Changes to a minibinder against a Rhodanobacteraceae CBS domain-containing protein

The target was a CBS domain-containing protein from Rhodanobacteraceae.

Target sequence: MQVHKLCTHQVVSVSPAASVTEAARLMRQRHVGMLVVVEQPNGERIPVGVLTDRDIVIQVVAPEVPCAQLRVDEVMTRDPATCSHDELLLDAVARMRTHGVRRLPVLNAKGGLCGLLSLDDIYGALGVYLQEMSRALVRGQVREMEARP

Starting minibinder sequence: SEEMLEEIMEVFRILLELAYFVRENGGAPPYGSDDDGDDDFGNEDAEYDFYMLQRLMPQFKQVMELYLNQ

Here is the predicted structure of the unmutated complex.
């Protein structure tokens, strides 16, 4: 089962040169707690970092840093763990465990951002697959009972 | 379908381990040492993950029972 079949394909991103204030407003507007920080040298969104609402609270608000001129690249987590769009779900989940993360940016073959895999996506997929397997197993039992007069 | 069931079992195991890891590490030592003693941030994520996995557990058990009855 490949990541691209499960992940969220519309991923909210931000420039490393954007202000933290702009990033916070984007998080509020788009109802997300994490932004993928990207550069677009050739039209592909190349991940260079991630910025979370928690990063802003801990690194900006709590120490009372003036955020109006603070840039995303001064606060973001660099070199985030990522996964490939054609990676198997099991391998991506293992990568989440290894890095202790609950979300992975998903990259296309060109290394461009094409999705975001979250634990919520995985929980939803597990529910669907378990339901489908239950239906298939029940159909197998019905056929077996019908074959036995 | 046995191959898919084995894959789902392994994914479930890894997700439980991740949730347990987050509870043991994210909700206590790393945050508790620097905070005023209220360290719920990591714990809320871990408790949500356990809740979601617990909601999936009855479906998982039902599939296992149906599989074993074949």
């Amino acid at each position: 089962m490949q990541v691209h079949k499960l992940c969220t394909h519309q991923v909210v991103s931000v420039s490393p040169a954007a202000s933290v204030t702009e990033a916070a407003r984007l998080m509020r507007q788009r109802h997300v707690g994490m932004l993928v920080v990207v550069e677009q040298p050739n039209g592909e969104r190349i991940p260079v970092g991630v910025l979370t609402d928690r990063d802003i609270v801990i690194q900006v608000v709590a120490p009372e840093v003036p955020c109006a001129q603070l840039r995303v690249d001064e606060v973001m987590t660099r070199d985030p763990a990522t996964c490939s769009h054609d990676e198997l779900l099991l391998d991506a989940v293992a990568r989440m465990r290894t890095h202790g993360v609950r979300r992975l940016p998903v990259l296309n073959a060109k290394g461009g951002l094409c999705g975001l895999l979250s634990l919520d996506d995985i929980y939803g997929a597990l529910g669907v697959y378990l339901q489908e397997m239950s239906r298939a197993l029940v159909r197998g039992q019905v056929r077996e009972m019908e074959a036995r007069p | 379908s046995e191959e898919m069931l084995e894959e789902i079992m392994e994914v479930f195991r890894i997700l439980l381990e991740l949730a347990y890891f987050v509870r043991e590490n994210g909700g206590a030592p790393p945050y508790g040492s620097d905070d005023d003693g209220d360290d719920d941030f990591g714990n809320e994520d871990a408790e949500y993950d356990f809740y979601m996995l617990q909601r999936l557990m009855p479906q998982f058990k039902q599939v296992m029972e149906l599989y074993l009855n074949q």

Every structure and binding outcome described here was predicted by computation, not measured.

The first trial made the change F41->I in the starting design, which served as the initial template. F41, in a binder loop, lay against the target's R54. Predicted binding was about the same, and the template was kept. The isoleucine only grazed R54, suggesting that the ring had contributed little.

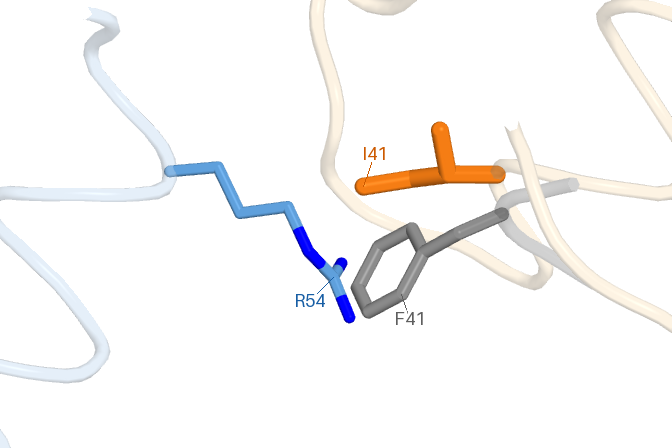
F41->I beside target R54, with the old side chain in gray, the new one in orange and target residues in blue. In every panel, a dashed line is a polar contact in that particular model; the text goes by what most predictions agree on, which may be fewer bonds.

Trial 2 combined V11->D/L15->K/F41->L/D45->E. In the binder's first helix, V11 touched target L90 and L126, and L15 touched target V93 and Y123. F41 met target R54, while D45, in the second helix, formed a salt bridge with target R102. The variant was predicted to bind far more weakly and was discarded. It could not be placed reliably on the target. Putting charges against a hydrophobic surface was the likeliest cause, though no change was isolated.

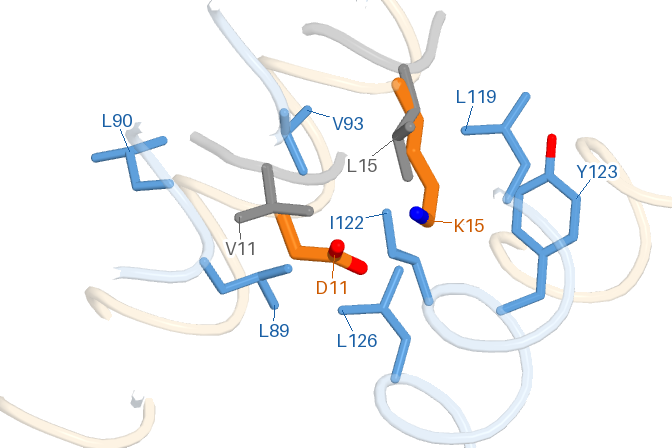
L15->K and V11->D laid onto the template's pose, near target L90, V93, Y123 and L126.

Trial 3 tested I14->M/L18->Y/M52->I/Q70->L. On the first helix, I14 contacted target V93, A94 and R97, and L18 contacted target G100 and L119. M52 rested on target Y123, and the terminal Q70 touched target L137 and hydrogen-bonded to its backbone. Weaker binding was predicted, so the template stayed. M14 reached target L90 but left R97, Y18 moved onto R97, and binder E17 lost its salt bridge to that arginine. I52 and L70 kept their neighbors, but L70 could not make the hydrogen bond. The larger tyrosine may have disturbed the fit, although the other changes could share the blame.

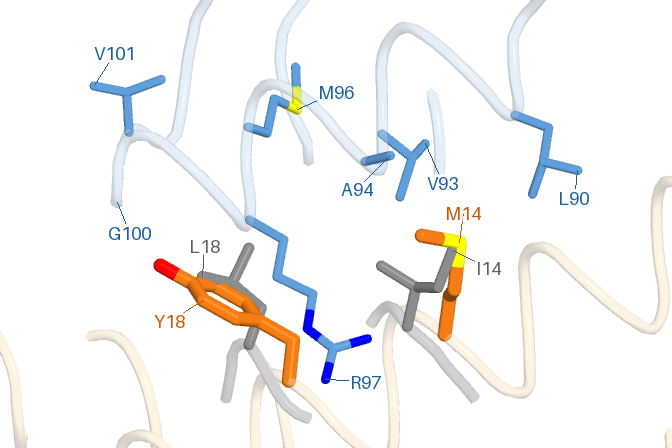
I14->M and L18->Y near target L90, V93, A94, R97 and G100.

In trial 4, F60->Q replaced a second-helix ring that sat against target L130. This design was predicted to bind more weakly and was set aside. Q60 still reached L130, but the binder shifted, separating its I14 from target A94 and its L18 from target L119. A polar amide probably covered the leucine less well than the ring had.

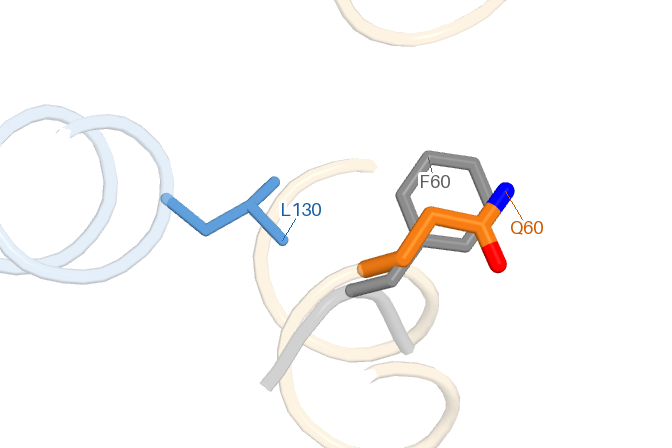
F60->Q beside target L130.

Trial 5 made L18->I, at the binder position touching target G100 and L119. The prediction was essentially unchanged, as was the template. The binder moved and I18 settled against target R97, so an aliphatic side chain of the same size appeared tolerable.

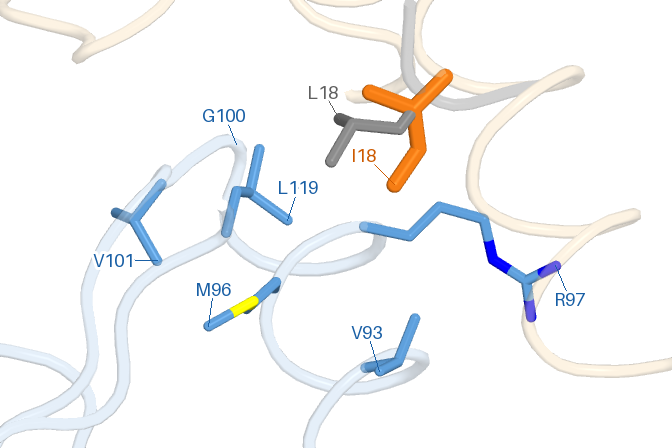
L18->I near target V93, R97, G100 and L119.

Trial 6 introduced Y20->A on the first helix, where the tyrosine had no lasting contact with the target. The variant was predicted to bind more tightly and became the template. A20 made no lasting contact either. Elsewhere, binder F12 gained target L130, and binder L18 took over from E17 in packing against target R97. The contacts did not clearly explain the gain, though alanine's preference for helices may have helped.

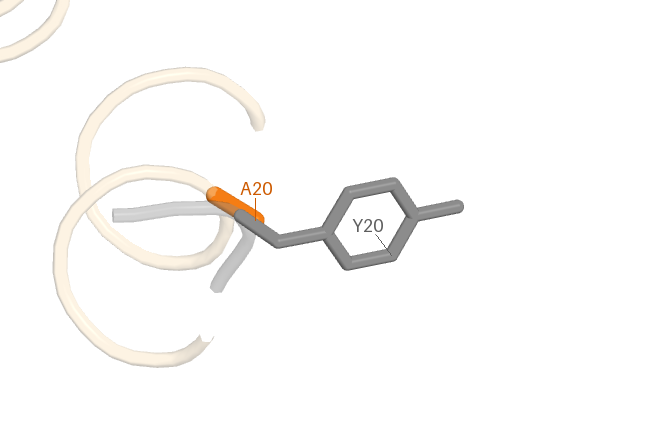
Y20->A, with no target residue close enough to be drawn.

Trial 7 placed I14->E where the binder's isoleucine met target V93, A94 and R97. Predicted binding was much weaker, and the change was dropped. E14 formed a salt bridge with R97, but also lay against target L90 and V93. The new ion pair probably could not repay the cost of taking a carboxylate out of water and pressing it against hydrophobic side chains.

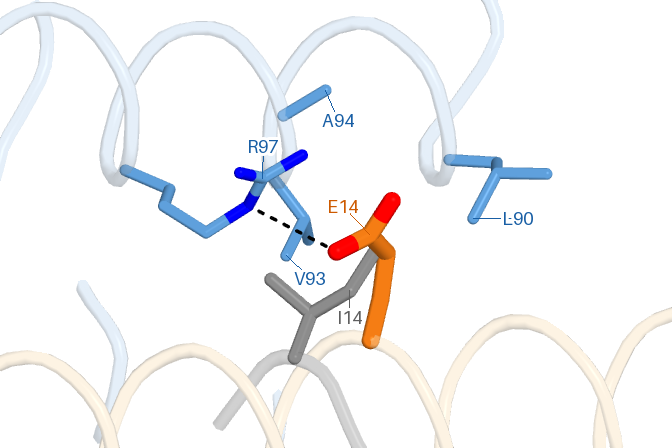
I14->E among target L90, V93, A94 and R97.

Trial 8 tested Y48->E on the second helix, where the tyrosine touched target D120 and hydrogen-bonded to it. Tighter binding was predicted, and this became the template. E48 had no steady partner, but the binder repositioned. Its M4 gained target L137, its E7 moved from target L90 to Y129, and its E10 hydrogen-bonded to the backbone of target M1, while its L5 and I8 lost contacts. The benefit probably came from this new seating, which removing the bulky tyrosine may have allowed.

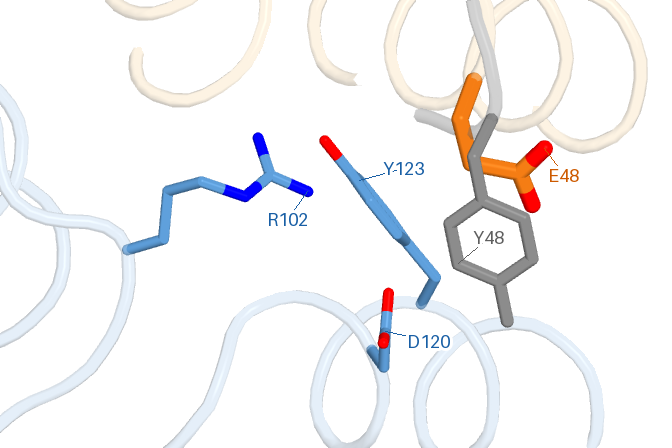
Y48->E near target R102, D120 and Y123.

Trial 9 combined E17->A/F21->S/D45->N/Y67->D. In the new pose, binder E17 lay across target L90, V93, A94 and R97, forming a salt bridge with the last. F21, one helical turn along, nestled among target M96, R97, V101 and L119. D45 paired with target R102, and Y67 touched target L137. The variant was predicted to bind far more weakly and was not kept. No dependable pose emerged. Removing hydrophobic rings and salt bridges together plausibly stripped away too much, but the individual costs could not be separated.

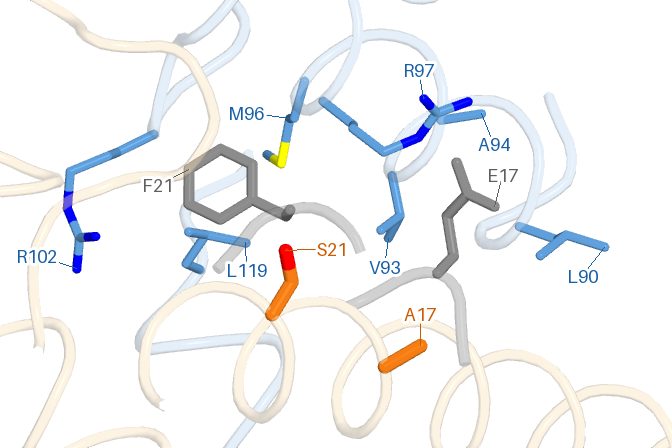
F21->S and E17->A laid onto the template's pose, near target L90, V93, M96, R97 and L119.

Trial 10 made E7->R/F21->Y/E24->D/E48->H. Binder E7 touched target Y129, F21 occupied the site between target M96, R97, V101 and L119, E24 formed a salt bridge with R97, and E48 had no regular contact. This combination was predicted to bind more tightly and was adopted as the template. R7 spanned target Y129 and M133. Y21 kept the ring's neighbors and added a hydrogen bond to the backbone of V101, D24 preserved the salt bridge, and H48 restored a hydrogen bond to target D120. Added packing and hydrogen bonding may have outweighed binder R23 coming near the similarly charged R97, but no single change could be credited.

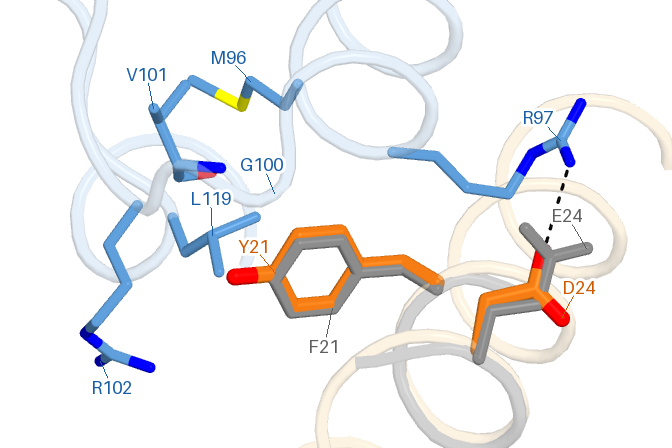
F21->Y and E24->D near target M96, R97, V101 and L119.

Trial 11 revisited F41->I, with the binder's loop phenylalanine now only brushing target R54. Predicted binding again held level, and the template was retained. I41 had no steady contact, consistent with a peripheral role for this position.

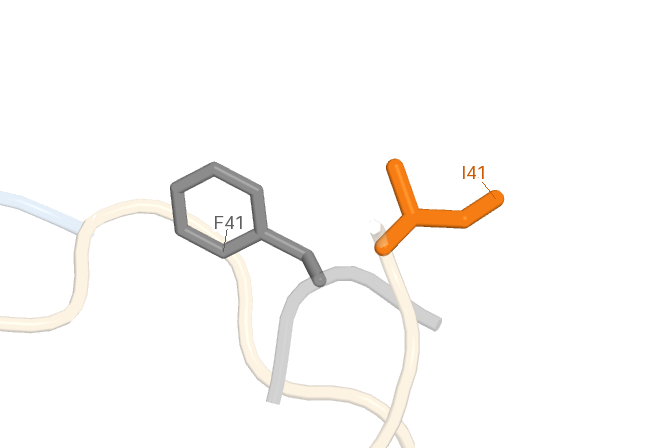
F41->I, with the old binder laid onto the new pose and no target residue close enough to be drawn.

Trial 12 tested D45->N alone, neutralizing a binder aspartate that touched target R102 and formed a salt bridge with it. The variant was predicted to bind about as tightly and was not adopted. N45 stayed against R102 without the ion pair, perhaps at little cost because binder D49 also paired with that arginine. This made D45->N an unlikely sole cause of the loss in trial 9.

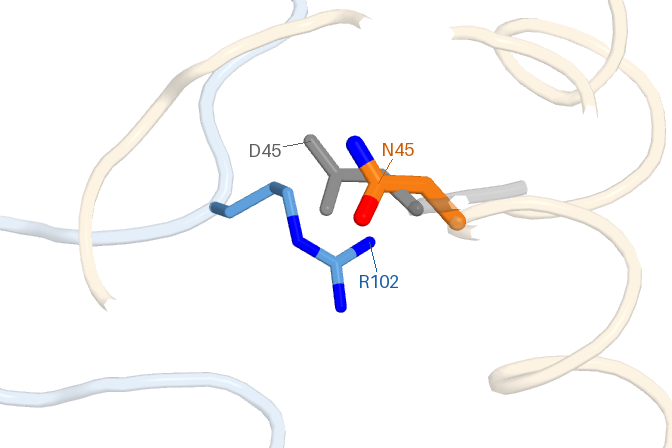
D45->N beside target R102.

Trial 13 combined E17->K/F41->Q/D49->E/Q70->R. Binder E17 covered target L90, V93 and A94 and paired with R97, while F41 skimmed target R54. D49 formed a salt bridge with target R102 and both touched and hydrogen-bonded to target Y123, and Q70 rested on target L137. Much weaker binding was predicted, leaving the template in place. K17 hardly reached R97, Q41 had no steady partner, and R70 drew back from L137. E49 kept Y123 but lost R102, and binder L18 left target V93 and I122. Reversing the charge beside R97 was a likely contributor, possibly compounded by the lost pairing with R102.

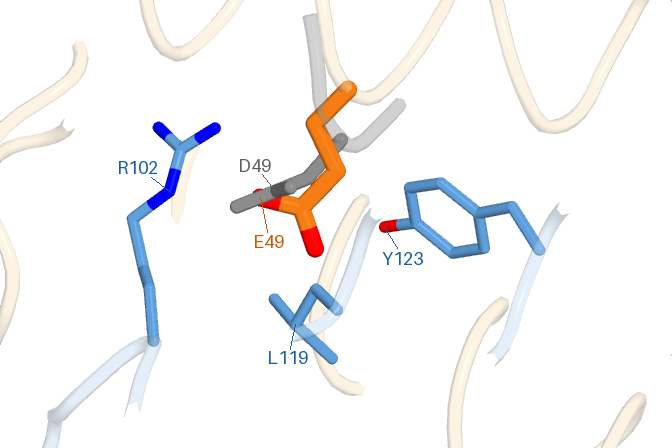
D49->E near target R102, L119 and Y123.

In trial 14, R55->Q altered a second-helix residue with no consistent target contact. Predicted binding was similar, and the template stood. Q55 also stayed clear of the target, and the loss of binder Q59's hydrogen bond to the backbone of target G127 seemed to matter little.

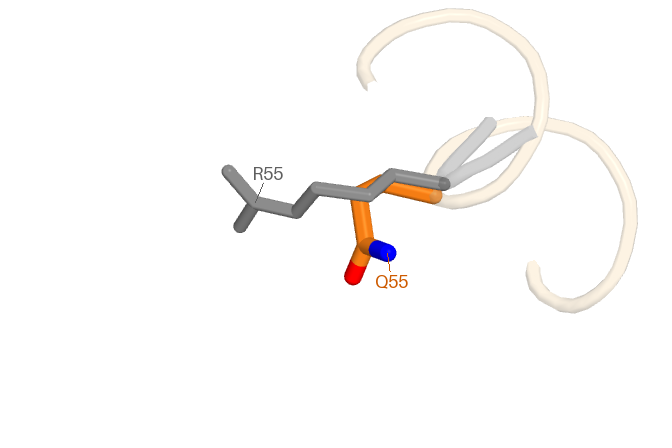
R55->Q, with no target residue close enough to be drawn.

Trial 15 made Y21->F/G26->E/F41->D/Y67->F. Binder Y21 lay among target M96, R97, V101 and L119, hydrogen-bonded to the V101 backbone. G26 had no steady contact, F41 grazed target R54, and Y67 touched target L137. The prediction showed no real difference, and the changes were not carried forward. F21 kept the packing and reached target R102 but lacked the hydrogen bond, and binder N25 lost its own to the R97 backbone. D41 gained a salt bridge with R54, F67 stayed on L137, and E26 found no partner. The rings at 21 and 67 probably mattered more than their hydroxyls, although gains and losses may have cancelled.

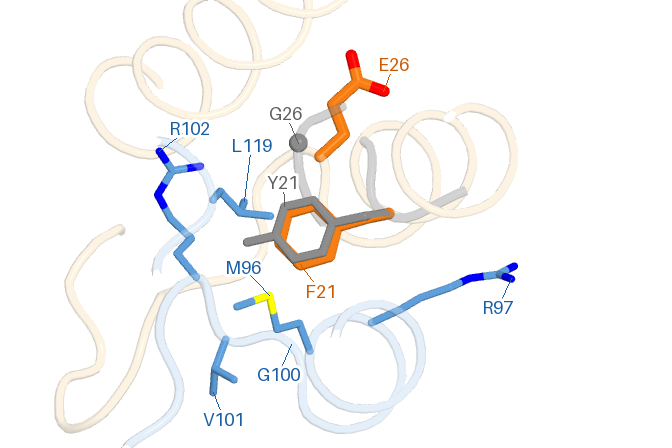
Y21->F and G26->E, with target M96, R97, V101, R102 and L119.

Trial 16 tested L18->Y alone, with the binder's leucine now seated against target V93, I122 and Y123. The variant was predicted to bind far more weakly and was rejected. Y18 only skimmed target G100 and V101, and the binder shifted, pulling its M4 off target L137 and its R7 off target Y129 and M133. Together with trials 3 and 5, this suggested that position 18 suited a compact aliphatic side chain and had too little room for tyrosine.

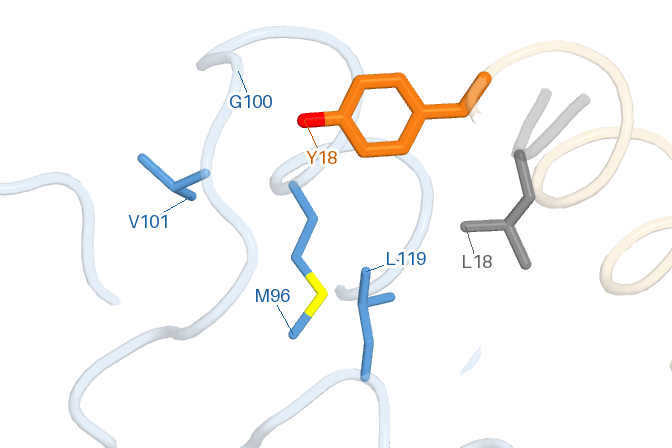
L18->Y, with the old binder laid onto the new pose, near target M96, G100, V101 and L119.

Trial 17 introduced D39->N at a binder loop position without a steady target partner. Predicted binding barely differed, and the template remained. N39 was likewise out of contact, so the charge there appeared unimportant.

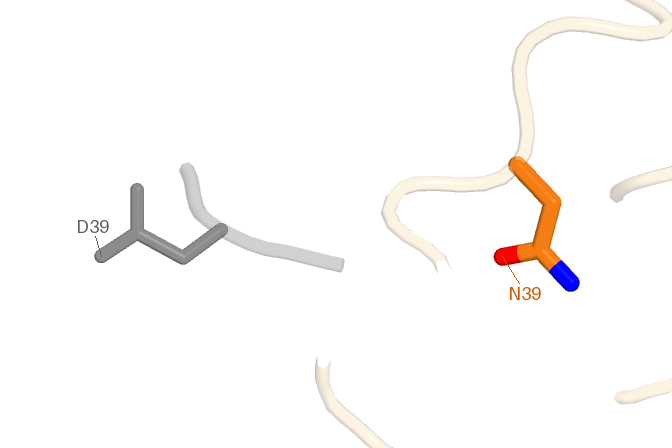
D39->N, with the old binder laid onto the new pose and no target residue close enough to be drawn.

Trial 18 placed R13->P in the first helix, where the arginine leaned on target L90. The variant was predicted to bind comparably and was not taken up. P13 still touched L90, though binder I8, V11 and I14 lost contact with target M133, L130 and L126, respectively. Proline usually strains a helix, and the contacts did not explain why it was tolerated.

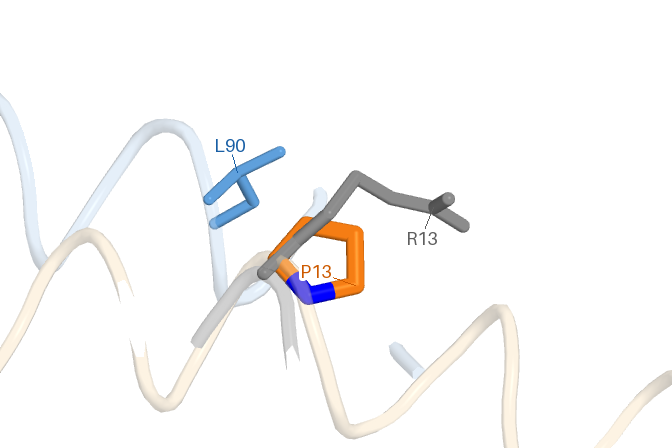
R13->P beside target L90.

Trial 19 tried R13->Y at the same binder position against target L90. Predicted binding was about equal, so the template was unchanged. Y13 also touched L90. With arginine, proline and tyrosine performing alike, this contact seemed to depend little on the side chain.

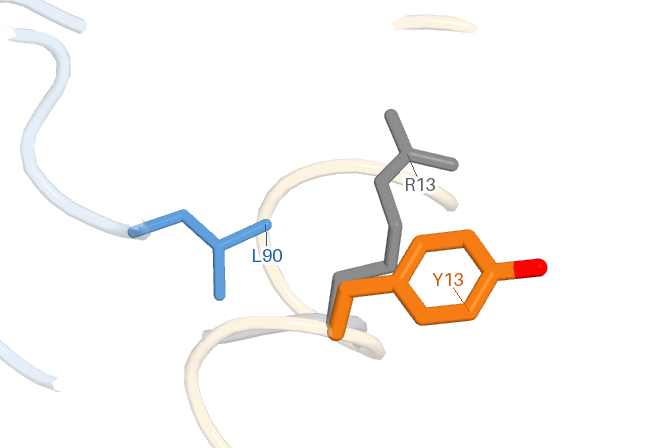
R13->Y beside target L90.

The best design overall came from trial 10 and differed from the start by E7->R/Y20->A/F21->Y/E24->D/Y48->H. It had a confidently modelled interface and was predicted to bind far more tightly than the starting design.

Final minibinder sequence: SEEMLERIMEVFRILLELAAYVRDNGGAPPYGSDDDGDDDFGNEDAEHDFYMLQRLMPQFKQVMELYLNQ

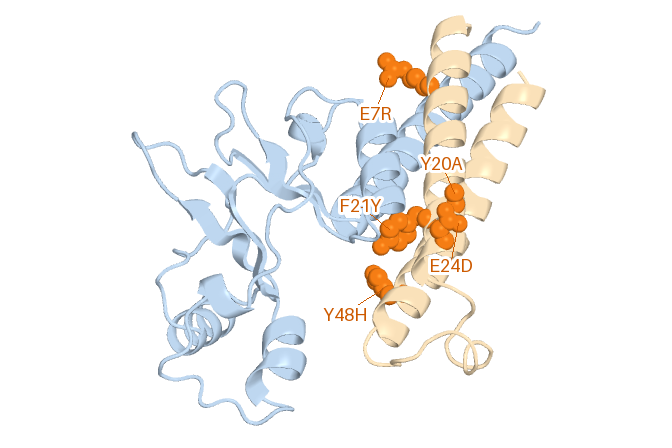
The final complex, with the target in pale blue, the binder in pale orange and the side chains that differ from the start as orange spheres.

For this target, the predictions favored two helices covering a largely hydrophobic surface, from L89, L90 and V93 through I122, Y123 and L126 to L130, M133 and L137. The clearest needs in the binder were a hydrophobic residue at 14, a compact aliphatic one at 18 and a nonpolar one such as phenylalanine at 60. Binder M4, I8, V11, M52, L56, V63 and L66 completed the cover, though none was changed on its own. Combined changes also pointed to aromatic rings at 21, against target M96, V101 and L119, and at 67, against target L137.

Around that surface, the favored design placed acids at binder 17 and 24 for target R97, and an aspartate at 49 for target R102 and Y123, although their separate value was not established. Alanine was preferred to tyrosine at binder 20, and giving up tyrosine at 48 helped, with histidine in the best design. Binder positions 13, 39, 41, 45 and 55 tolerated the single changes tried. The predictions argued against charges on the hydrophobic surface, even with a salt bridge on offer, and against tyrosine at 18, glutamine at 60 and, less certainly, a positive charge at 17 facing target R97.